Design review of a minibinder against a Caudoviricetes helix-turn-helix domain protein

The target was a helix-turn-helix DNA binding domain protein from an unclassified Caudoviricetes phage, possibly just one domain of it. The binding site spanned several β-strands, their adjoining loops and part of a helix. All structures and outcomes were determined computationally, not measured by experiment.

Target sequence: MDTAMTDSDVQIQWHYDIDKPDLEPRQHSLRDESRTVSFTGVKLASISSGRDSRPRWTQIEIYRTSGGVFIASRVGVSTIVHTISCMSVSGKRLPGPESLRPDDIPMNKRTPCNICRPDIEAALRDDPQSLRLEVNRYWTAVAETAEKLYDKLHTMRRGEFTLSYLATTLLISAAENDAQIAGVVESHKLR

Starting binder, 64 residues: MRRIFIDKTGIIFIIEDDGGPTEEDLIRFLAELTGSSPSDIRQIDEAEAPSNSNDIIHISISKN

In silico complex, binder last:
Amino acid sequence: MDTAMTDSDVQIQWHYDIDKPDLEPRQHSLRDESRTVSFTGVKLASISSGRDSRPRWTQIEIYRTSGGVFIASRVGVSTIVHTISCMSVSGKRLPGPESLRPDDIPMNKRTPCNICRPDIEAALRDDPQSLRLEVNRYWTAVAETAEKLYDKLHTMRRGEFTLSYLATTLLISAAENDAQIAGVVESHKLR
Amino acid sequence: MRRIFIDKTGIIFIIEDDGGPTEEDLIRFLAELTGSSPSDIRQIDEAEAPSNSNDIIHISISKN
């Protein structure tokens, strides 16, 4: 795509990837912190920020259950690896490689922390058990109406309760597949 | 351990856990999950639960 094009005078353009919806009812399993939330429904929209170009990104998805309930999922993904002694994570208790689940990003696809990169290279050779993994953050919300879904997608940022460009774009994408969300997008004039 | 809850909009939640959380703990969790008041959520017996699977959300708490 032509990145020289500027539309709507936007100086900051988030890089994002919109995935196709999955409008066939299926069993879905999401995480909320350490809990698993499961339901039957469709995936109305999915978006991620910089998945292939950054060591950390956000993925947000909107689902509708077969009973008409909306479910939002937000995942803060991190591929970053530190050593146990890395100053940037001092005082944090990060898990080691032994905690990896099959669904987690494998060690060979993780990104060394810029601060402790030389120590990581040595640890991979000599003491891989000293490595520490940044963890993903998982959040799920249940909303009985599209207006409540809209409200739940706002986040606190620098003291303000705001709807991010990523979440805004996600809602617009979901509106193509759900009339109630389309009504919310129209009434709030999301762009 | 398996417990069933309903909120004021009729959404059914089936929670499976190891018995560590109290009923009050689970009600507070569901209230946060749905953005509602704890007073809007109550535990029900299996016989009270509708057989309609379209409104059912399953939650598994396996940390322990």
């Amino acid at each position: 795509m032509d990145t020289a094009m500027t539309d709507s005078d936007v100086q900051i353009q988030w890089h994002y990837d919109i995935d196709k919806p999955d409008l066939e009812p299926r069993q879905h399993s999401l995480r909320d912190e350490s809990r698993t939330v499961s339901f039957t429904g469709v995936k109305l929209a999915s978006i991620s920020s910089g998945r292939d170009s950054r060591p950390r990104w956000t993925q947000i998805e909107i689902y509708r259950t077969s009973g008409g309930v909306f479910i939002a999922s937000r995942v803060g993904v991190s591929t970053i690896v530190h050593t146990i002694s890395c100053m940037s994570v001092s005082g944090k208790r990060l898990p080691g490689p032994e905690s990896l689940r099959p669904d987690d990003i494998p060690m060979n696809k993780r990104t060394p922390c810029n601060i402790c990169r030389p120590d990581i290279e040595a640890a991979l050779r000599d003491d891989p058990q000293s490595l520490r993994l940044e963890v993903n953050r998982y959040w799920t919300a249940v909303a009985e109406t599209a207006e409540k879904l809209y409200d739940k997608l706002h986040t606190m940022r620098r003291g303000e309760f705001t709807l991010s460009y990523l979440a805004t774009t996600l809602l617009i994408s979901a509106a193509e597949n759900d009339a109630q969300i389309a009504g919310v997008v129209e009434s709030h004039k999301l762009r | 351990m398996r417990r069933i809850f309903i909120d004021k909009t009729g959404i059914i939640f089936i929670i499976e856990d190891d018995g560590g959380p109290t009923e009050e703990d689970l009600i507070r969790f569901l209230a946060e999950l749905t953005g509602s008041s704890p007073s809007d959520i109550r535990q029900i017996d299996e016989a009270e639960a509708p057989s309609n699977s379209n409104d059912i959300i399953h939650i598994s708490i396996s940390k322990n």

In the starting model, binder strand 4 paired with target T36 and S38, while binder helix 1 lay against target R35, T140, V142, K148 and K152. Each variant made a single substitution in the binder and was compared with the baseline, the best design up to that point.

Variant 1. T9S ranked better and became the baseline. In this binder loop, threonine had simply rested against target E144, whereas serine kept that contact and added a hydrogen bond. Both side chains carry a hydroxyl, so losing the methyl group probably let it turn toward the glutamate more easily.

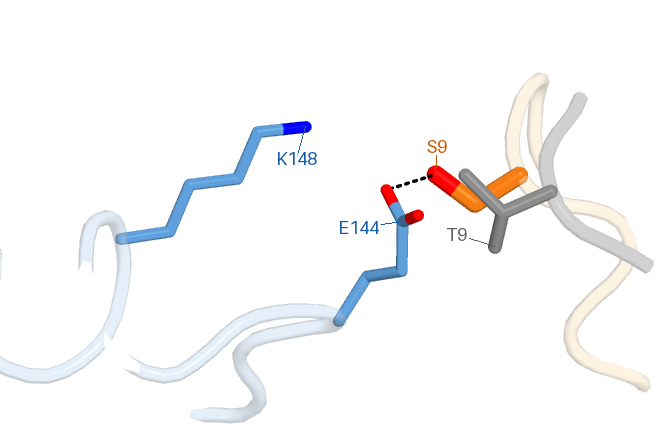
Binder T9S near target E144 and K148, with the old side chain in gray, the new one in orange and target residues in blue. Dashes in these pictures mark polar contacts in a single prediction; only those that persist from model to model count as bonds in the text.

Variant 2. L33F was disfavored by the calculation, and leucine stayed. From helix 1, L33 lay against target T140 and V142 and shared a backbone hydrogen bond with V142. Phenylalanine preserved these, reached target V37 and bonded through its backbone to K152. Elsewhere, binder I59 met target R35, but binder S9 lost its packing with target E144, and binder D7 came close to that same acid. The ring may have shifted the binder enough to outweigh its added contacts.

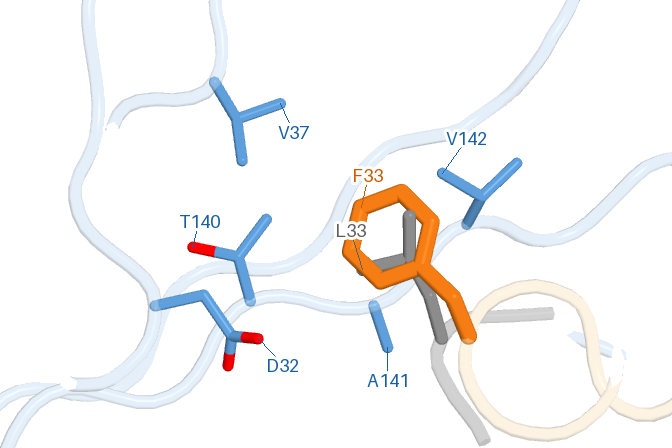
Binder L33F among target D32, V37, T140, A141 and V142.

Variant 3. I57V ranked far worse and was dropped. Isoleucine extended from strand 4 to target V142, while valine lost that contact and only grazed target V37 and S38. Both residues suit a β-strand, so the likely cost was the missing carbon, which had filled out the hydrophobic contact.

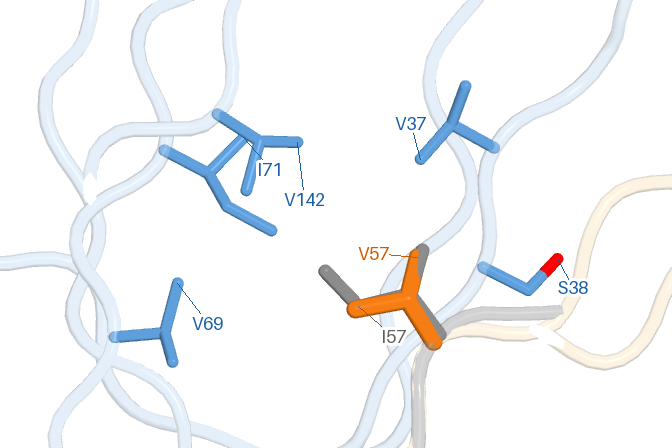
Binder I57V with target V37, S38, V69, I71 and V142.

Variant 4. E32D left the ranking essentially unchanged and was not kept. This helix 1 position hydrogen-bonded to target K152 through its backbone with either residue, which probably made the length of the acidic side chain unimportant.

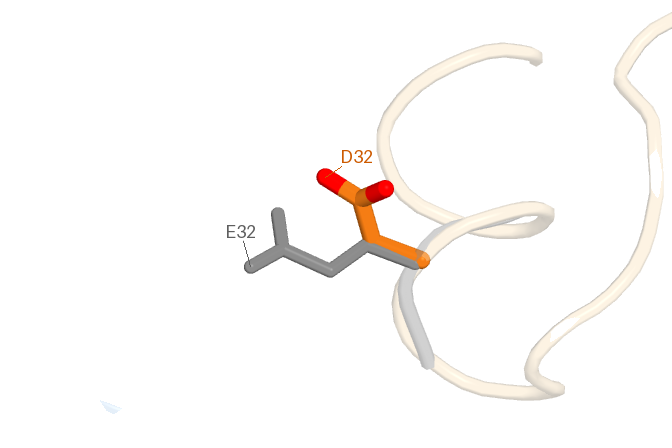
Binder E32D, with no target residue near enough to be drawn.

Variant 5. G35W was expected to be a much weaker binder, so glycine remained. In the loop after helix 1, glycine had only brushed target K152, whereas tryptophan lay against D151 and K152. The backbone hydrogen bond to K152 passed from binder E32 to T34, and T34 lost its contact with target V142. The bulky ring, or the loss of glycine's backbone freedom, plausibly disturbed the seating of the helix end.

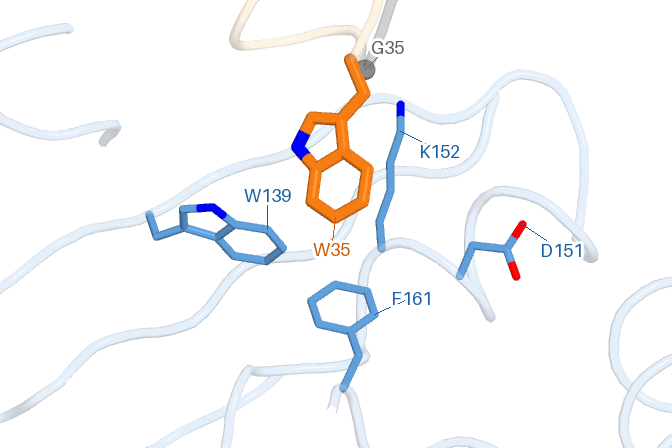
Binder G35W beside target W139, D151, K152 and F161.

Variant 6. S60N made no real difference to the ranking and was set aside. Serine and asparagine formed the same backbone hydrogen bond from strand 4 to target T36, as expected for strand pairing that does not involve the side chain.

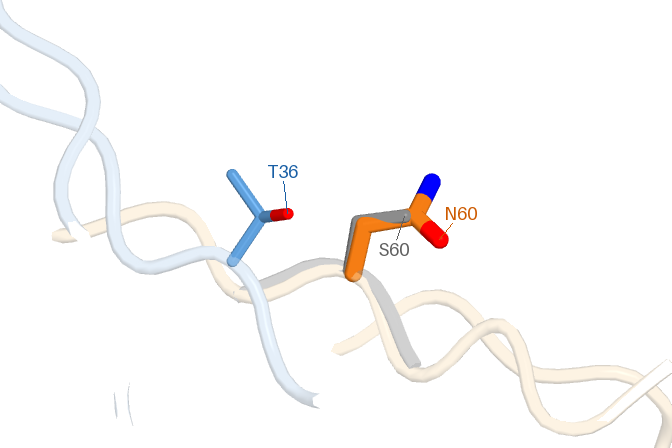
Binder S60N next to target T36.

Variant 7. I59Y was strongly disfavored and was discarded. The strand 4 isoleucine had made only light contact with target R35, T36 and V37. With tyrosine, the complex could not be modelled reliably, so no new contacts could be assigned. There may have been too little room for a large polar ring between the paired backbone positions 58 and 60.

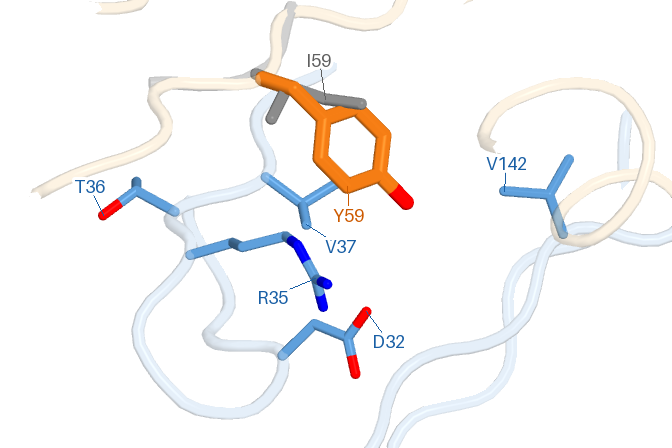
Binder I59Y with target D32, R35, T36, V37 and V142.

Variant 8. F29Y was favored by the calculation and joined T9S in the baseline. The helix 1 phenylalanine had rested against target R35. Tyrosine retained that contact and also met target D32, forming a hydrogen bond with it. Binder L33 additionally reached target A141, and binder D55 bonded to the backbone of target G67. The hydroxyl seemed to suit this polar spot, supplying a partner for the aspartate while the ring stayed against the arginine.

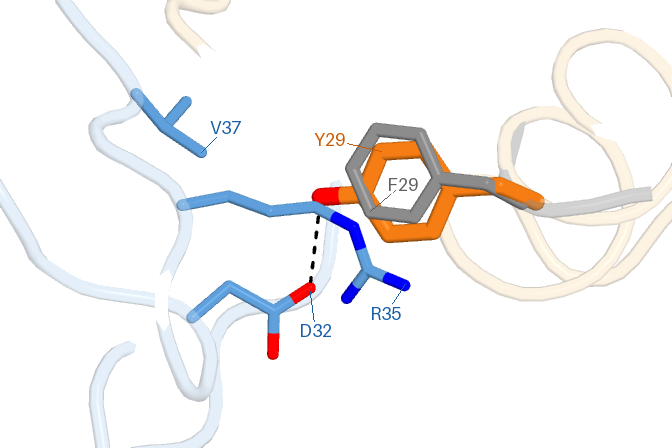
Binder F29Y with target D32, R35 and V37.

Variant 9. D7T was expected to be a stronger binder and was carried forward. Neither residue at this strand 1 position made a lasting contact with the target, although binder F13 now reached target V142. The effect was presumably indirect. Threonine suits β-strands better than aspartate, and it removed a charge that had approached target E144 in variant 2, but the contacts did not settle the cause.

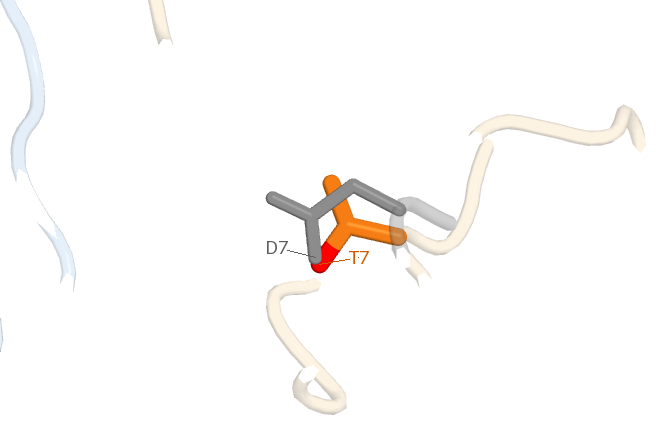
Binder D7T, with no target residue close enough to appear.

Variant 10. I61L ranked level with the baseline, which kept isoleucine. On strand 4, I61 had lain against target R35, while leucine only skimmed target S34 and T36. Binder I59 took up contact with R35, and binder S62 met and hydrogen-bonded to target R31, but binder D55 lost touch with target V69. These gains and losses apparently cancelled.

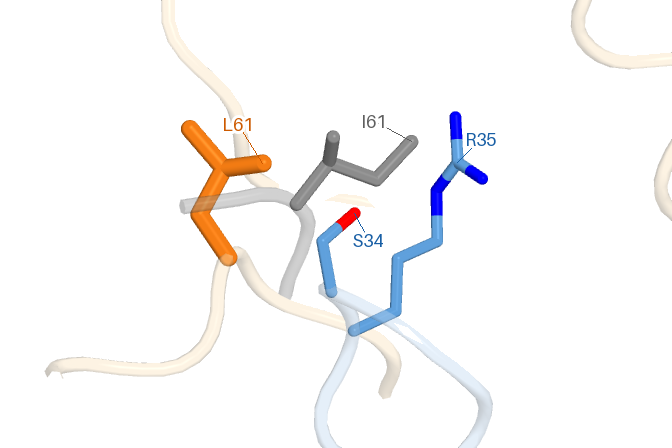
Binder I61L near target S34 and R35.

Variant 11. S60L was neither favored nor disfavored, and serine stayed. The backbone hydrogen bond to target T36 persisted, and binder N54 gained contact with target S66. Since hydrophobic leucine fared like polar serine and asparagine, this side chain seemed to contribute little.

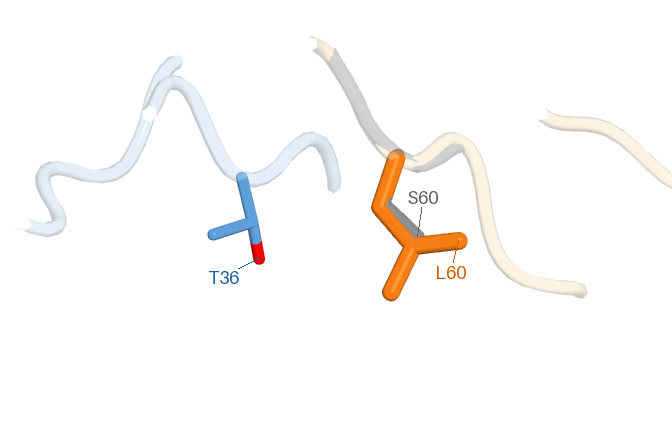
Binder S60L next to target T36.

Variant 12. Y29E ranked far worse, and tyrosine was retained. Glutamate formed a salt bridge with target R35 but gave up the ring's packing and the hydrogen bond to target D32. Binder E32 lost its bond to target K152, and binder I61 lost contact with R35. New contacts from binder I59 to R35 and from the binder S62 backbone to target S34 did not compensate. The charge pair was probably a poor substitute for an aromatic surface, especially with the target's acidic D32 nearby.

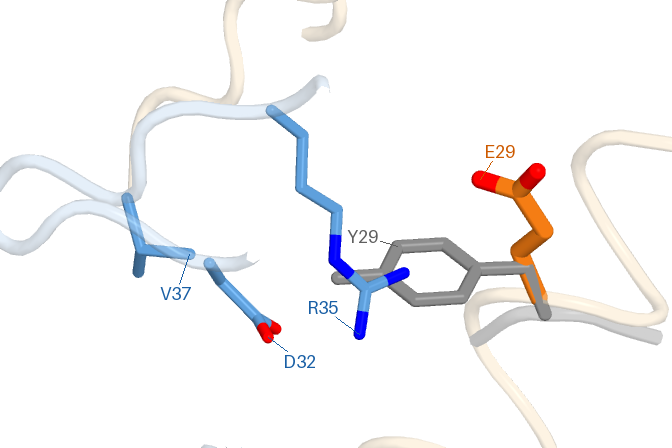
Binder Y29E with target D32, R35 and V37.

Variant 13. E32D, now tried on the baseline containing F29Y and D7T, again ranked about the same and was not adopted. The backbone hydrogen bond to target K152 survived the shorter side chain, as it had in variant 4.

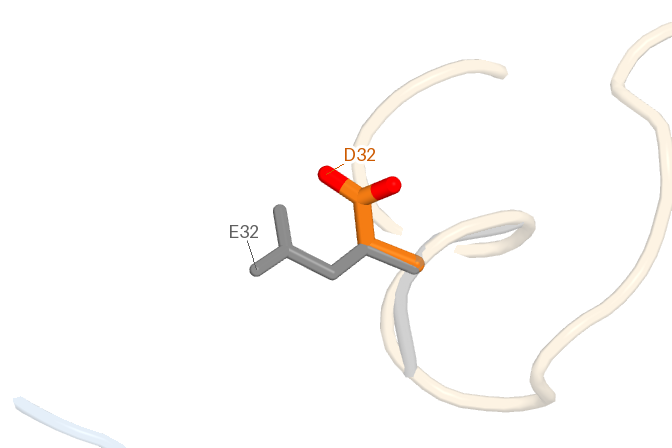
Binder E32D in the updated baseline, with no target residue within drawing range.

Variant 14. S36A had no appreciable effect on the ranking and was left out. Neither serine nor alanine engaged the target consistently from this loop, so the hydroxyl appeared dispensable.

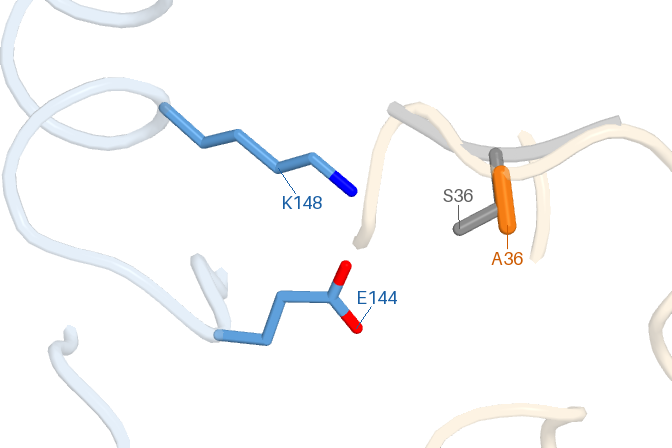
Binder S36A with target E144 and K148.

Variant 15. I12V was expected to bind about as well as the baseline and was not taken up. This strand 2 position had no persistent target contact before or after. The same shortening had been very costly at binder position 57, probably because that side chain reached the target.

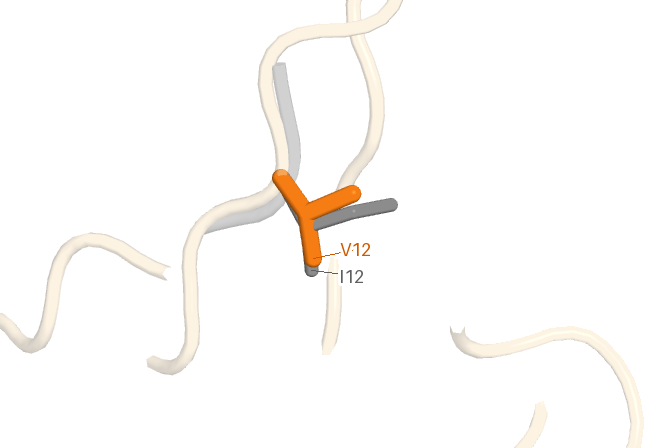
Binder I12V, with no target residue close enough to be shown.

Variant 16. D55L ranked on a par with the baseline, so aspartate remained. From strand 4, D55 had rested against target G67 and V69. Leucine kept only a glancing contact with G67, while binder N54 gained one with target S66. A hydrophobic side chain brought no evident benefit beside this target turn.

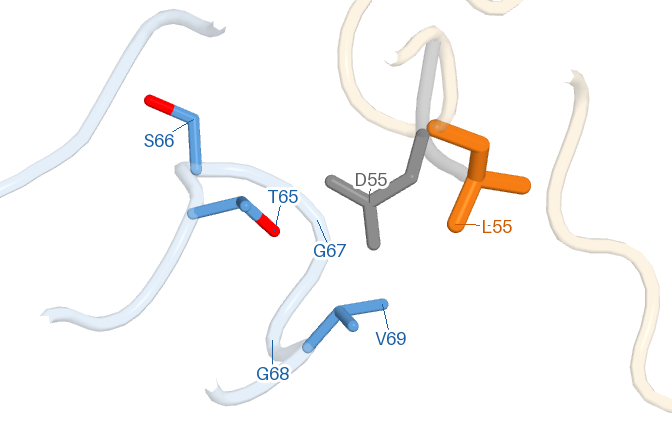
Binder D55L alongside target T65, S66, G67, G68 and V69.

The best design overall combined T9S, F29Y and D7T. It ranked far better than the start, and its interface was predicted with confidence.

Final sequence: MRRIFITKSGIIFIIEDDGGPTEEDLIRYLAELTGSSPSDIRQIDEAEAPSNSNDIIHISISKN

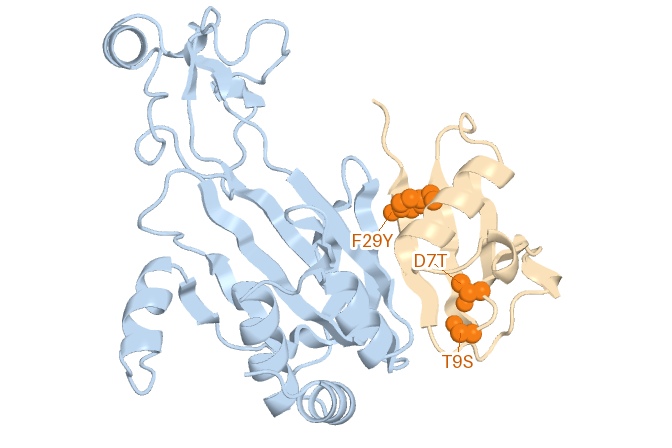
The final complex, with the target in pale blue, the binder in pale orange and the side chains that differ from the start as orange spheres.

Taken together, the predictions favored a binder that paired its backbone with the target's strand and covered the hydrophobic surface around target V142. Binder H58 and S60 supplied the pairing with target S38 and T36, and position 60 accepted polar or hydrophobic side chains. Binder F13, L33, T34 and I57 converged on V142, with leucine preferred to phenylalanine at 33 and isoleucine strongly preferred to valine at 57. Binder I11 and D55 covered target V69, and binder E32 held target K152 through its backbone.

Target D32 and R35 were best matched by tyrosine at binder position 29, offering both a ring and a hydrogen bond, with binder I61 also against R35. Serine was favored at binder position 9, although its bond to target E144 was not among the final model's steady contacts, and threonine was favored over aspartate at 7. The predictions argued against large aromatic residues at binder positions 33, 35 and 59, against shortening I57, and against trading the ring at 29 for an acid, even one that formed a salt bridge.